Editing a nanobody against a Kitasatospora I36 protein

The target is a peptidase inhibitor family I36 protein from Kitasatospora.

Target sequence: MSTVKRAAALAATLAATAALALAAPAAAGAAPTGDNSNASVSGVQSVPAGGGELDCASGNVCLYTGFNGGGTRFDLYYYKTYSLNGWNGVGSWVNNQTGQAYAKITDRNGNLLTGSYAPSAWASYDFAPAWYVTLCPSAC

Starting nanobody, numbered sequentially along the chain: EVQLVESGGGLVQAGESLRLSCAASGSTSNINIMGWYRQPPGKQREGVAAISKRGNTDYAESVKGRFAISKANAKNTVYLQMNSLRPEDTAVYYCKVLKRFDSYWGQGTQVTVSS

In silico complex, binder last:
């Protein structure tokens, strides 16, 4: 009685190497472009924006990756300084805090870029220089 | 402090193009964002496009790929090139400028797209 052993050969999967096609640059004098596609706020979970300014709940400062309240929304609630990451283009924000609370946007050195008292109008904003958003119960 | 003069509106057929202009004058040295908003008949005003001092842009989803915002820095002028126009693009179009703490609106220009 001869028993034949069957060897199972594992097929090695070859990793596909993608050759990067060289893009021909043609743009002389093209304006710089930056966007918020990789934007985050440290310690804050993002949500899909509801498509308008009305989806920023009372008590929050809301940051939006789109210029008109679109894209992704970050809801800031506590009186503290929040760190921005990957905010490189035009988005929007609104200060919908209660009690006329203040919010400010500062650069990497803490210099004031802009600010508002609640409730603010919806504002498009170029976040490229922005590093921090600070929420305060009154002027700070 | 900032005066805005809009031009280029009018009546066009669906599929045609228009170019809107908005010239800013007065205290223009601190303008951070220029943009276009529109109010369709019987609806609330909505954002269309924005361009920053740095040249960064963003668009409403409904106009991406059809509309292009640009500026001429030496003229403090923002343009909206509107291609492949549709009847639903019919609206009063407003220019808006944002300074650090203030904003200003133009008077609006009518765009009517007939089918």
């Amino acid at each position: 009685m001869s028993t034949v052993k069957r060897a199972a050969a594992l097929a090695a999967t070859l990793a596909a190497t993608a050759a990067l096609a060289l893009a021909a640059p043609a743009a002389a004098g093209a304006a710089p472009t930056g966007d918020n596609s990789n934007a985050s706020v440290s310690g804050v979970q993002s949500v899909p924006a509801g498509g308008g300014e009305l989806d920023c709940a009372s008590g929050n400062v809301c940051l939006y990756t789109g210029f008109n309240g679109g894209g992704t929304r970050f809801d800031l609630y506590y009186y503290k300084t929040y760190s921005l990451n990957g905010w490189n283009g035009v988005g929007s924000w609104v200060n919908n805090q209660t009690g006329q609370a203040y919010a400010k946007i500062t650069d990497r050195n803490g210099n004031l870029l802009t600010g508002s008292y609640a409730p603010s109008a919806w504002a498009s904003y170029d976040f490229a220089p922005a590093w921090y958003v600070t929420l305060c119960p009154s002027a700070c | 402090e900032v005066q805005l003069v809009e031009s280029g509106g009018g009546l066009v057929q669906a599929g045609e193009s228009l170019r809107l202009s908005c010239a800013a004058s007065g205290s223009t040295s601190n303008i951070n964002i220029m943009g276009w908003y529109r109010q369709p008949p019987g609806k609330q005003r909505e954002g269309v496009a924005a361009i920053s001092k740095r040249g960064n842009t963003d668009y409403a989803e409904s106009v991406k790929g059809r509309f292009a915002i640009s500026k001429a820095n030496a003229k403090n002028t923002v343009y909206l090139q509107m291609n492949s126009l549709r009847p639903e693009d019919t609206a009063v179009y407003y220019c808006k400028v944002l300074k650090r703490f203030d904003s200003y609106w133009g008077q609006g220009t009518q765009v009517t797209v007939s089918s």

Every structure and binding effect described here comes from computer prediction, with nothing measured.

What happens with S52->R, in the nanobody's CDR2 loop? Predicted affinity is far lower than for the starting design. The serine sits against the target's D126 and hydrogen bonds to it, while the arginine mutant has no reliable bound pose. A positive charge beside an aspartate looks attractive on paper, but arginine is probably too long for a spot where serine already reaches its partner.

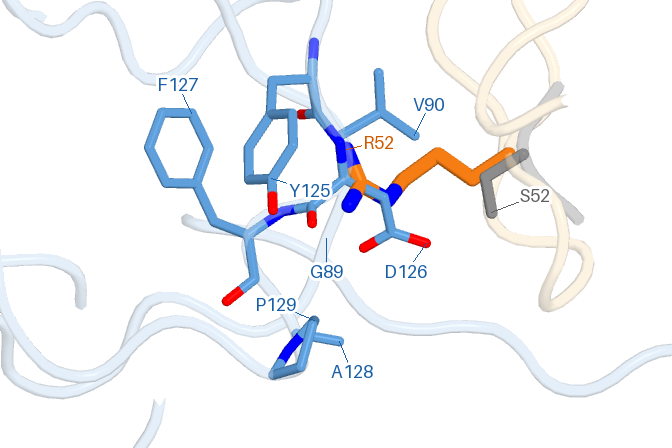
S52->R overlaid on the earlier pose near target V90, Y125 and D126, with the old side chain in gray, the new one in orange and target residues in blue. Each close-up shows one of several predicted models, with close polar atoms joined by dashes; a bond that most other predictions lack is treated as absent in the text.

How does I33->M, in CDR1, compare with the starting design? The modelled interaction gets much weaker. Isoleucine rests on the target's S124 and Y125, and methionine keeps both and adds V90, which the binder's D58 now touches too. However, the binder's N56 loses its hydrogen bond to the backbone of target G34 and its contact with G89. The longer side chain may be nudging CDR2 out of place.

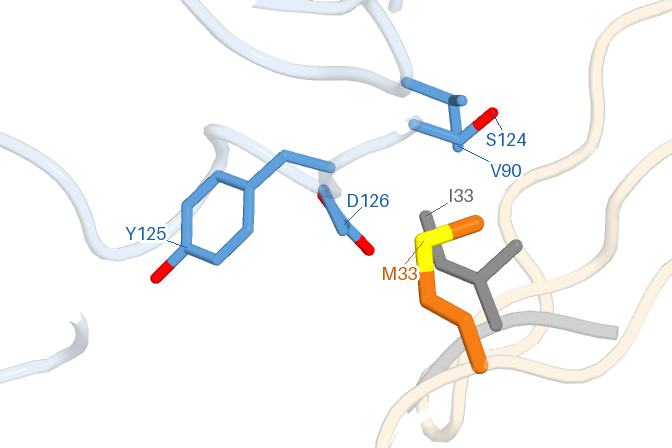
I33->M with target V90, S124, Y125 and D126.

What about S52->D? It is predicted to be very harmful, so the starting design stays. Serine's hydroxyl bonds to the target's D126, whereas the mutant cannot be placed on the target with confidence. Aspartate would bring one negative charge up against another, a likely source of repulsion.

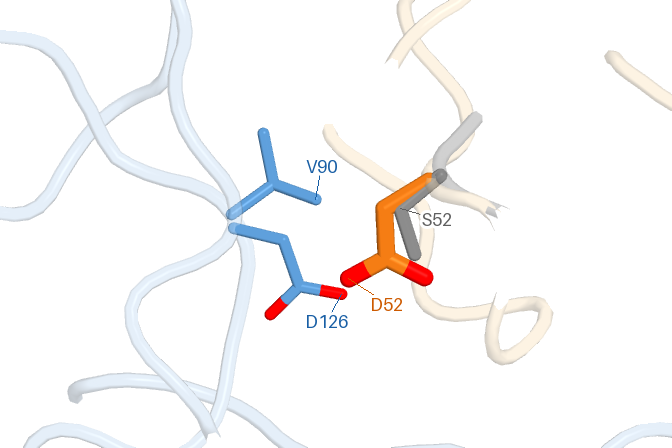
S52->D overlaid on the earlier pose, with target V90 and D126.

What does L98->Y do in CDR3? Predicted affinity is higher, and this mutant becomes the best design so far. Leucine touches only A123 on a target strand, while tyrosine covers both A123 and S124. Those small residues plausibly leave room for a broad, flat ring to lie across the strand. Y98 is carried forward.

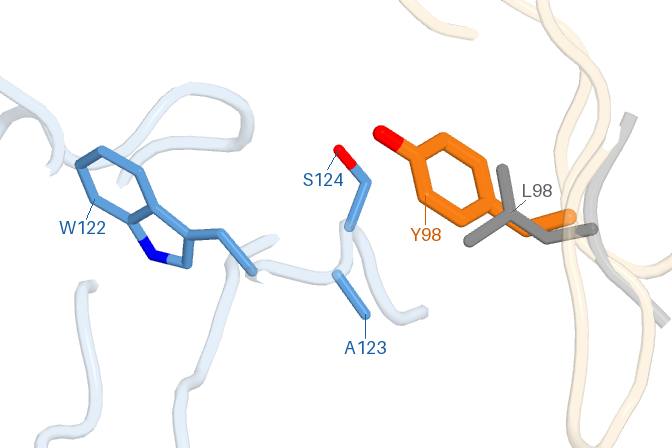
L98->Y with target W122, A123 and S124.

Does Y98->T change the picture? It ranks far below the best design so far. The ring's contacts with target A123 and S124 vanish, and threonine makes no consistent contact of its own, apparently because it is too short. The binder's framework residue Y37 picks up target F67, but this does not make up the difference.

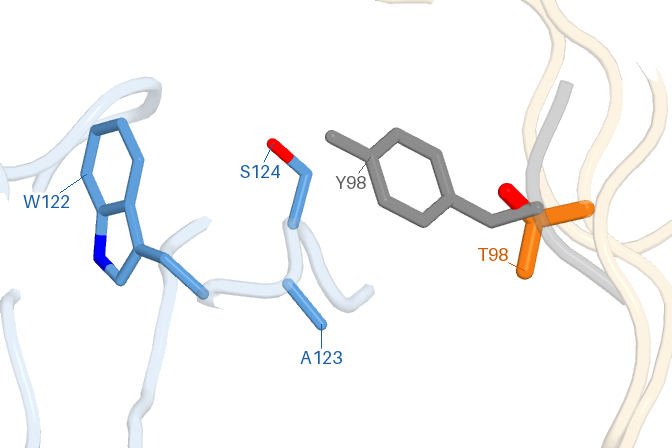
Y98->T with target W122, A123 and S124.

And Y98->R? This edit is predicted to destabilize the complex severely. Where tyrosine lies on target A123 and S124, arginine leaves the nanobody without a dependable pose. It has the length, but neither target residue offers an opposite charge. Reach probably needs to come with a largely nonpolar surface here, and Y98 stays.

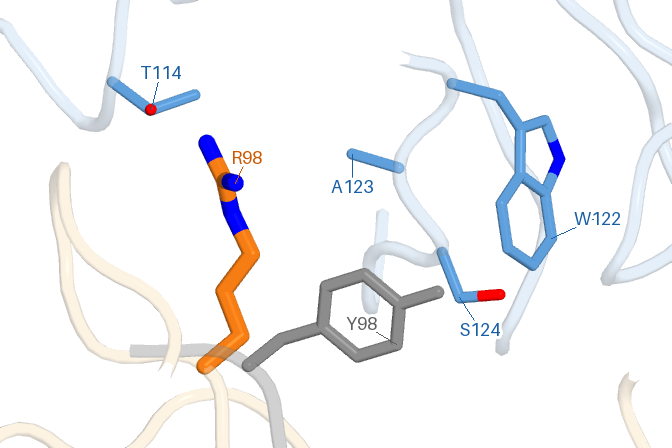
Y98->R with target T114, W122, A123 and S124.

Back in CDR2, what is the effect of R54->V? The modelled interaction becomes far weaker. In the best design so far, R54 forms a salt bridge with the target's D126 and leans on P129. Valine is short and uncharged, so it cannot form that bridge, and no convincing complex emerges.

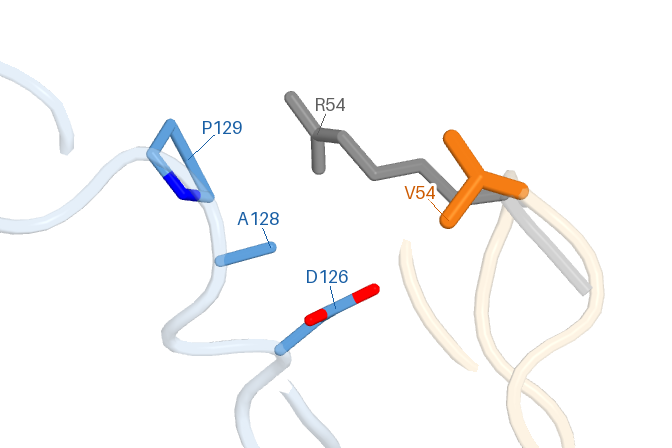
R54->V overlaid on the earlier pose, with target D126, A128 and P129.

How does the nearby N56->L fare? Its predicted affinity is much lower. Asparagine hydrogen bonds to the target's G34 backbone and to D126, and nestles against G34 and G89. Leucine keeps only the touch on G34. Elsewhere, the binder's R54 loses target P129, while its F101 gains target L112. Since leucine is close to asparagine in size, the missing polar amide is the likely problem.

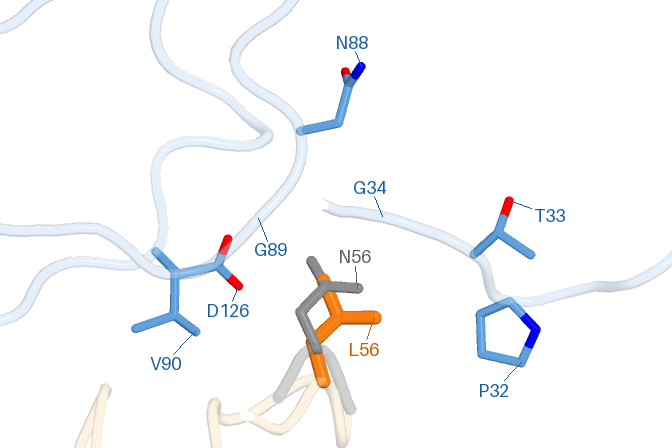
N56->L with target G34, N88, G89 and D126.

Where does R54->T land? It ranks far lower than the best design so far, and its placement on the target is uncertain. Threonine can hydrogen bond, but it has neither the charge that arginine uses to pair with target D126 nor the long chain that meets P129. A hydroxyl appears to be no substitute.

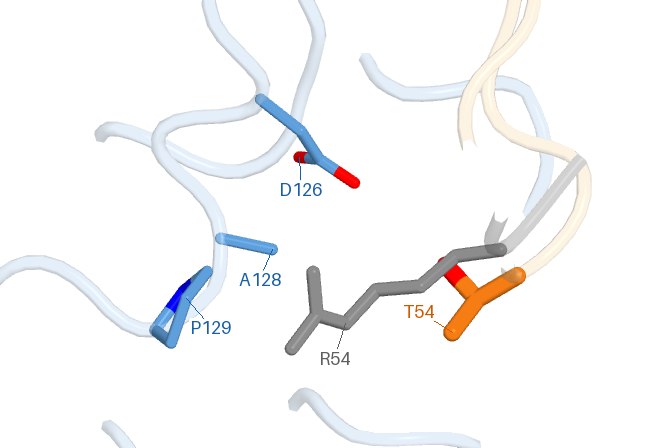
R54->T with target D126, A128 and P129.

What comes of I33->N in CDR1? The edit is predicted to be very harmful. With Y98 in place, I33 sits against the target's V90, S124, Y125 and D126, but the asparagine mutant finds no trustworthy pose. A polar amide is probably a poor match for the nonpolar surfaces of V90 and Y125.

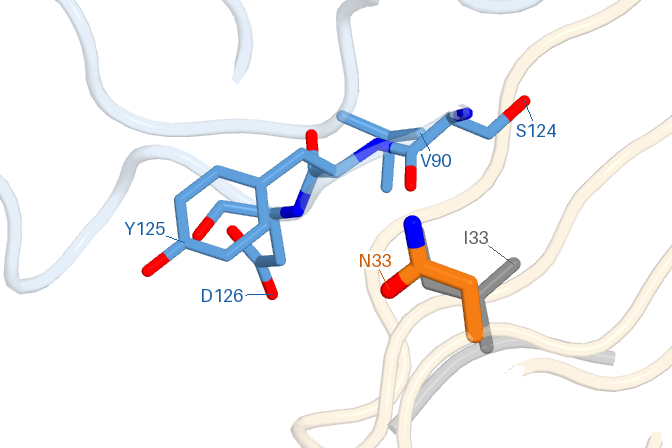
I33->N overlaid on the earlier pose, with target V90, S124, Y125 and D126.

What does the model make of N56->F? The interaction it predicts is much weaker, with no well-defined pose. Like leucine, phenylalanine cannot make asparagine's hydrogen bonds to the target's G34 backbone and D126. Its ring may also be too bulky for the space beside target G34 and G89.

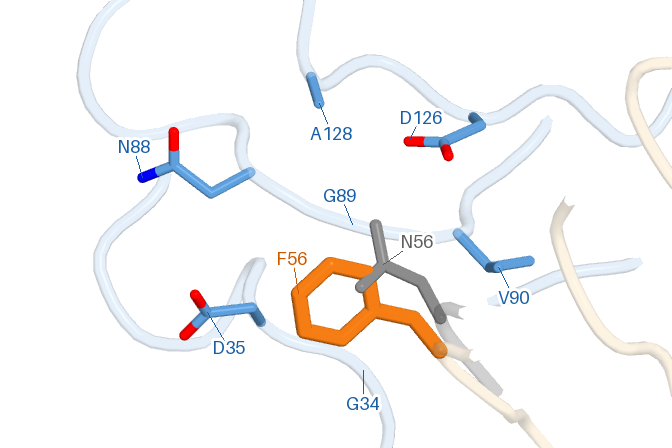
N56->F with target G34, N88, G89 and D126.

How about A50->F, at the start of CDR2? It is predicted to destabilize the complex greatly. Alanine's methyl group touches the target's F67, and the mutant yields no reliable arrangement. Aromatic rings often pair well, but if a methyl already spans the gap, a whole ring probably has nowhere to go.

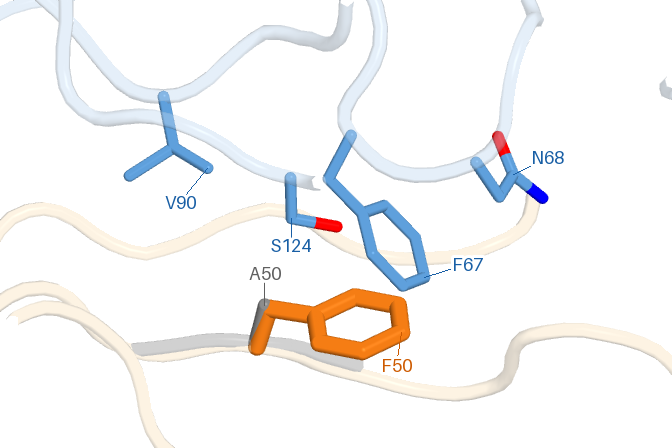
A50->F overlaid on the earlier pose, with target F67, N68, V90 and S124.

What is the result of R54->N? Predicted affinity falls far below that of the best design so far, and the pose is again unresolved. Asparagine offers hydrogen bond donors, but it is neutral and much shorter than arginine. It seems unable to replace the salt bridge to target D126 and the contact with P129.

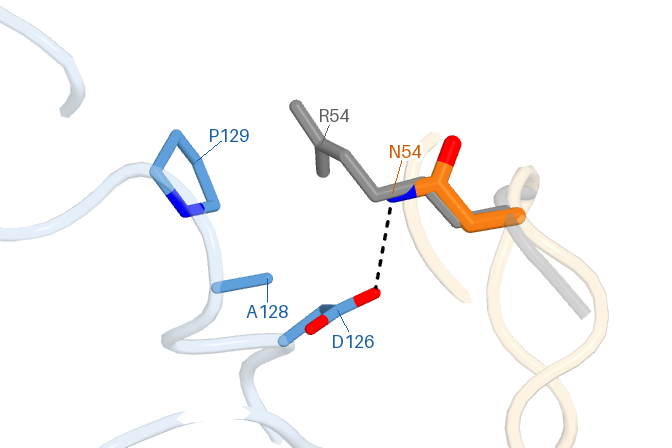
R54->N with target D126, A128 and P129.

And how does R54->I compare? It ranks far lower as well, without a credible bound pose. Isoleucine might in principle rest on target P129, but it cannot pair with D126. Nonpolar and polar replacements have fared alike, which suggests that arginine's length, its charge or both matter, and R54 stays.

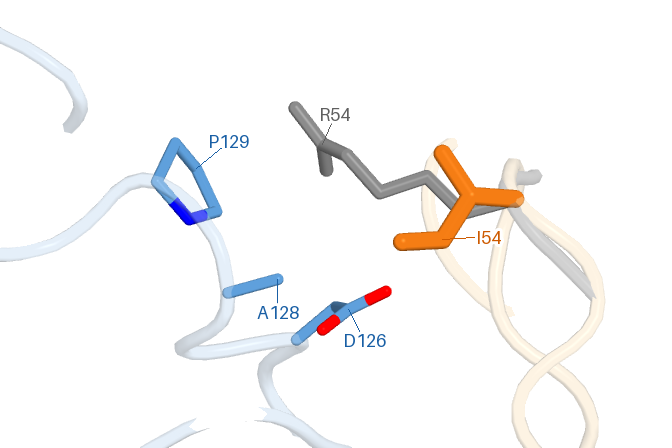
R54->I overlaid on the earlier pose, with target D126, A128 and P129.

What happens with I33->V? The modelled interaction gets stronger, making this mutant the best design so far. Valine keeps the contacts with target V90, S124 and Y125 and gives up the one with D126. Next door, the binder's N32 now lies against Y125 and hydrogen bonds to the backbone of D126. The binder's R100 also gains packing against target L113, although its Y37 loses a hydrogen bond to target S124.

Trimming one carbon may let CDR1 settle closer while keeping position 33 nonpolar. That reading also fits the lower ranks of the longer methionine and the polar asparagine. V33 is carried forward alongside Y98.

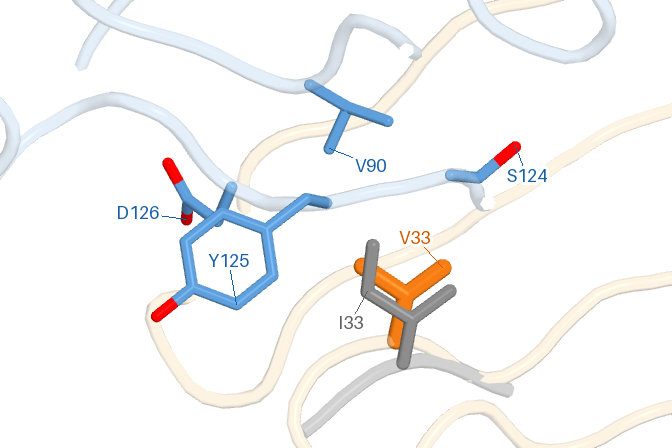
I33->V with target V90, S124, Y125 and D126.

What does R100->K do in CDR3? It is predicted to be harmless, ranking about level with the best design so far, which keeps its place. Arginine hydrogen bonds to the backbone of target L112 and L113 and lies along L113 and T114. Lysine retains the bond to L112 and the packing on L113, and the binder's own backbone still bonds to T114. The lost contacts seem dispensable, perhaps because either long, positive side chain can follow this stretch of the target.

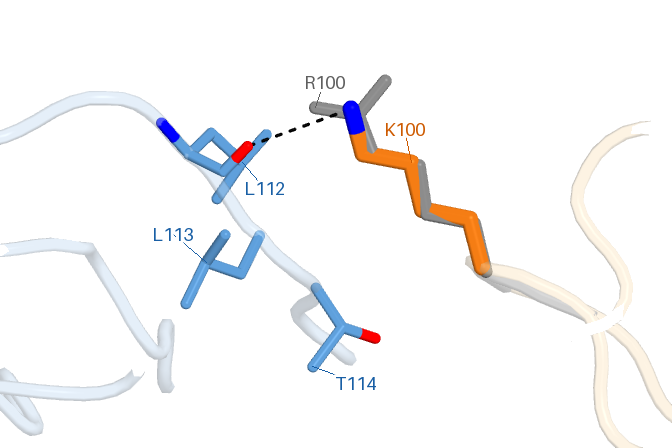
R100->K with target L112, L113 and T114.

How does A50->S turn out? Predicted affinity drops sharply. Alanine sits against the target's F67, whereas the serine mutant has no settled pose. The edit adds only an oxygen, but burying a hydroxyl against a nonpolar ring may be costly. Together with the phenylalanine result, this suggests that position 50 should be both small and nonpolar.

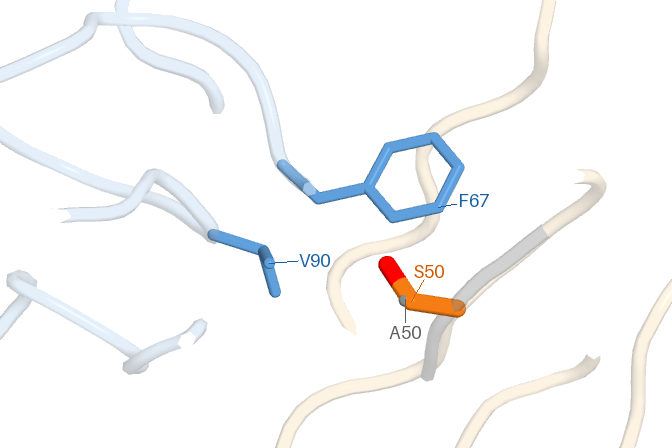
A50->S overlaid on the earlier pose, with target F67 and V90.

What is the outcome of N32->F in CDR1? The modelled interaction is far weaker, so N32 stays. Asparagine rests on the target's Y125 and hydrogen bonds to the backbone of D126, while the mutant cannot be positioned reliably. A phenyl ring cannot supply that bond and may crowd the strand, though this edit alone cannot separate the two explanations.

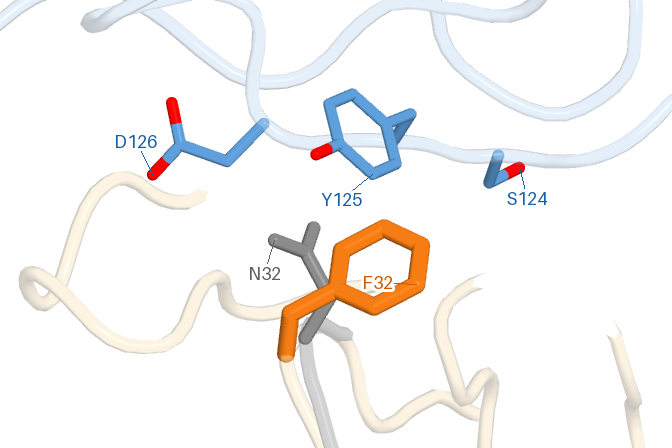
N32->F overlaid on the earlier pose, with target S124, Y125 and D126.

The best design overall carries I33->V/L98->Y. It ranks far higher than the starting nanobody, and its interface is predicted with confidence.

Final sequence: EVQLVESGGGLVQAGESLRLSCAASGSTSNINVMGWYRQPPGKQREGVAAISKRGNTDYAESVKGRFAISKANAKNTVYLQMNSLRPEDTAVYYCKVYKRFDSYWGQGTQVTVSS

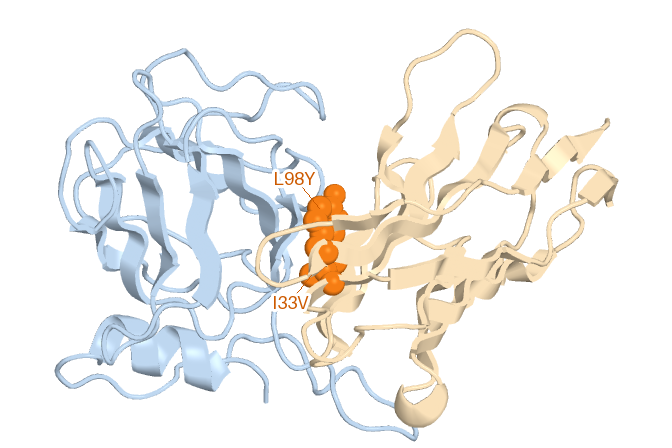
The whole final complex, with the target in pale blue, the nanobody in pale orange and the side chains that differ from the start as orange spheres.

So what does this target want from a binder? The predictions favor a close fit along its strand from A123 to D126. That means a compact nonpolar side chain at binder position 33, best of all valine among those tried, a broad tyrosine ring at 98, and an asparagine at 32 that can bond to the target's backbone.

In CDR2, they favor alanine at 50 against target F67, with serine at 52 and asparagine at 56 both hydrogen bonding to target D126. N56 also bonds to the backbone of target G34 and N88. Arginine is preferred at 54, although in the final model it rests on target A128 and P129 without the salt bridge, so charge may not be the whole explanation. At 100, either arginine or lysine suits the target's L112 to T114 stretch. The binder's Y37, D58 and F101 also touch the target, at N68, F67 and around T114 respectively, but their importance is untested.

The predictions argue against bulky side chains at binder positions 32, 50 and 52, a longer one at 33, and polar ones at 33 and 50. They also disfavor either charge at 52, shorter neutral residues at 54, nonpolar ones at 56, and a short or charged residue at 98.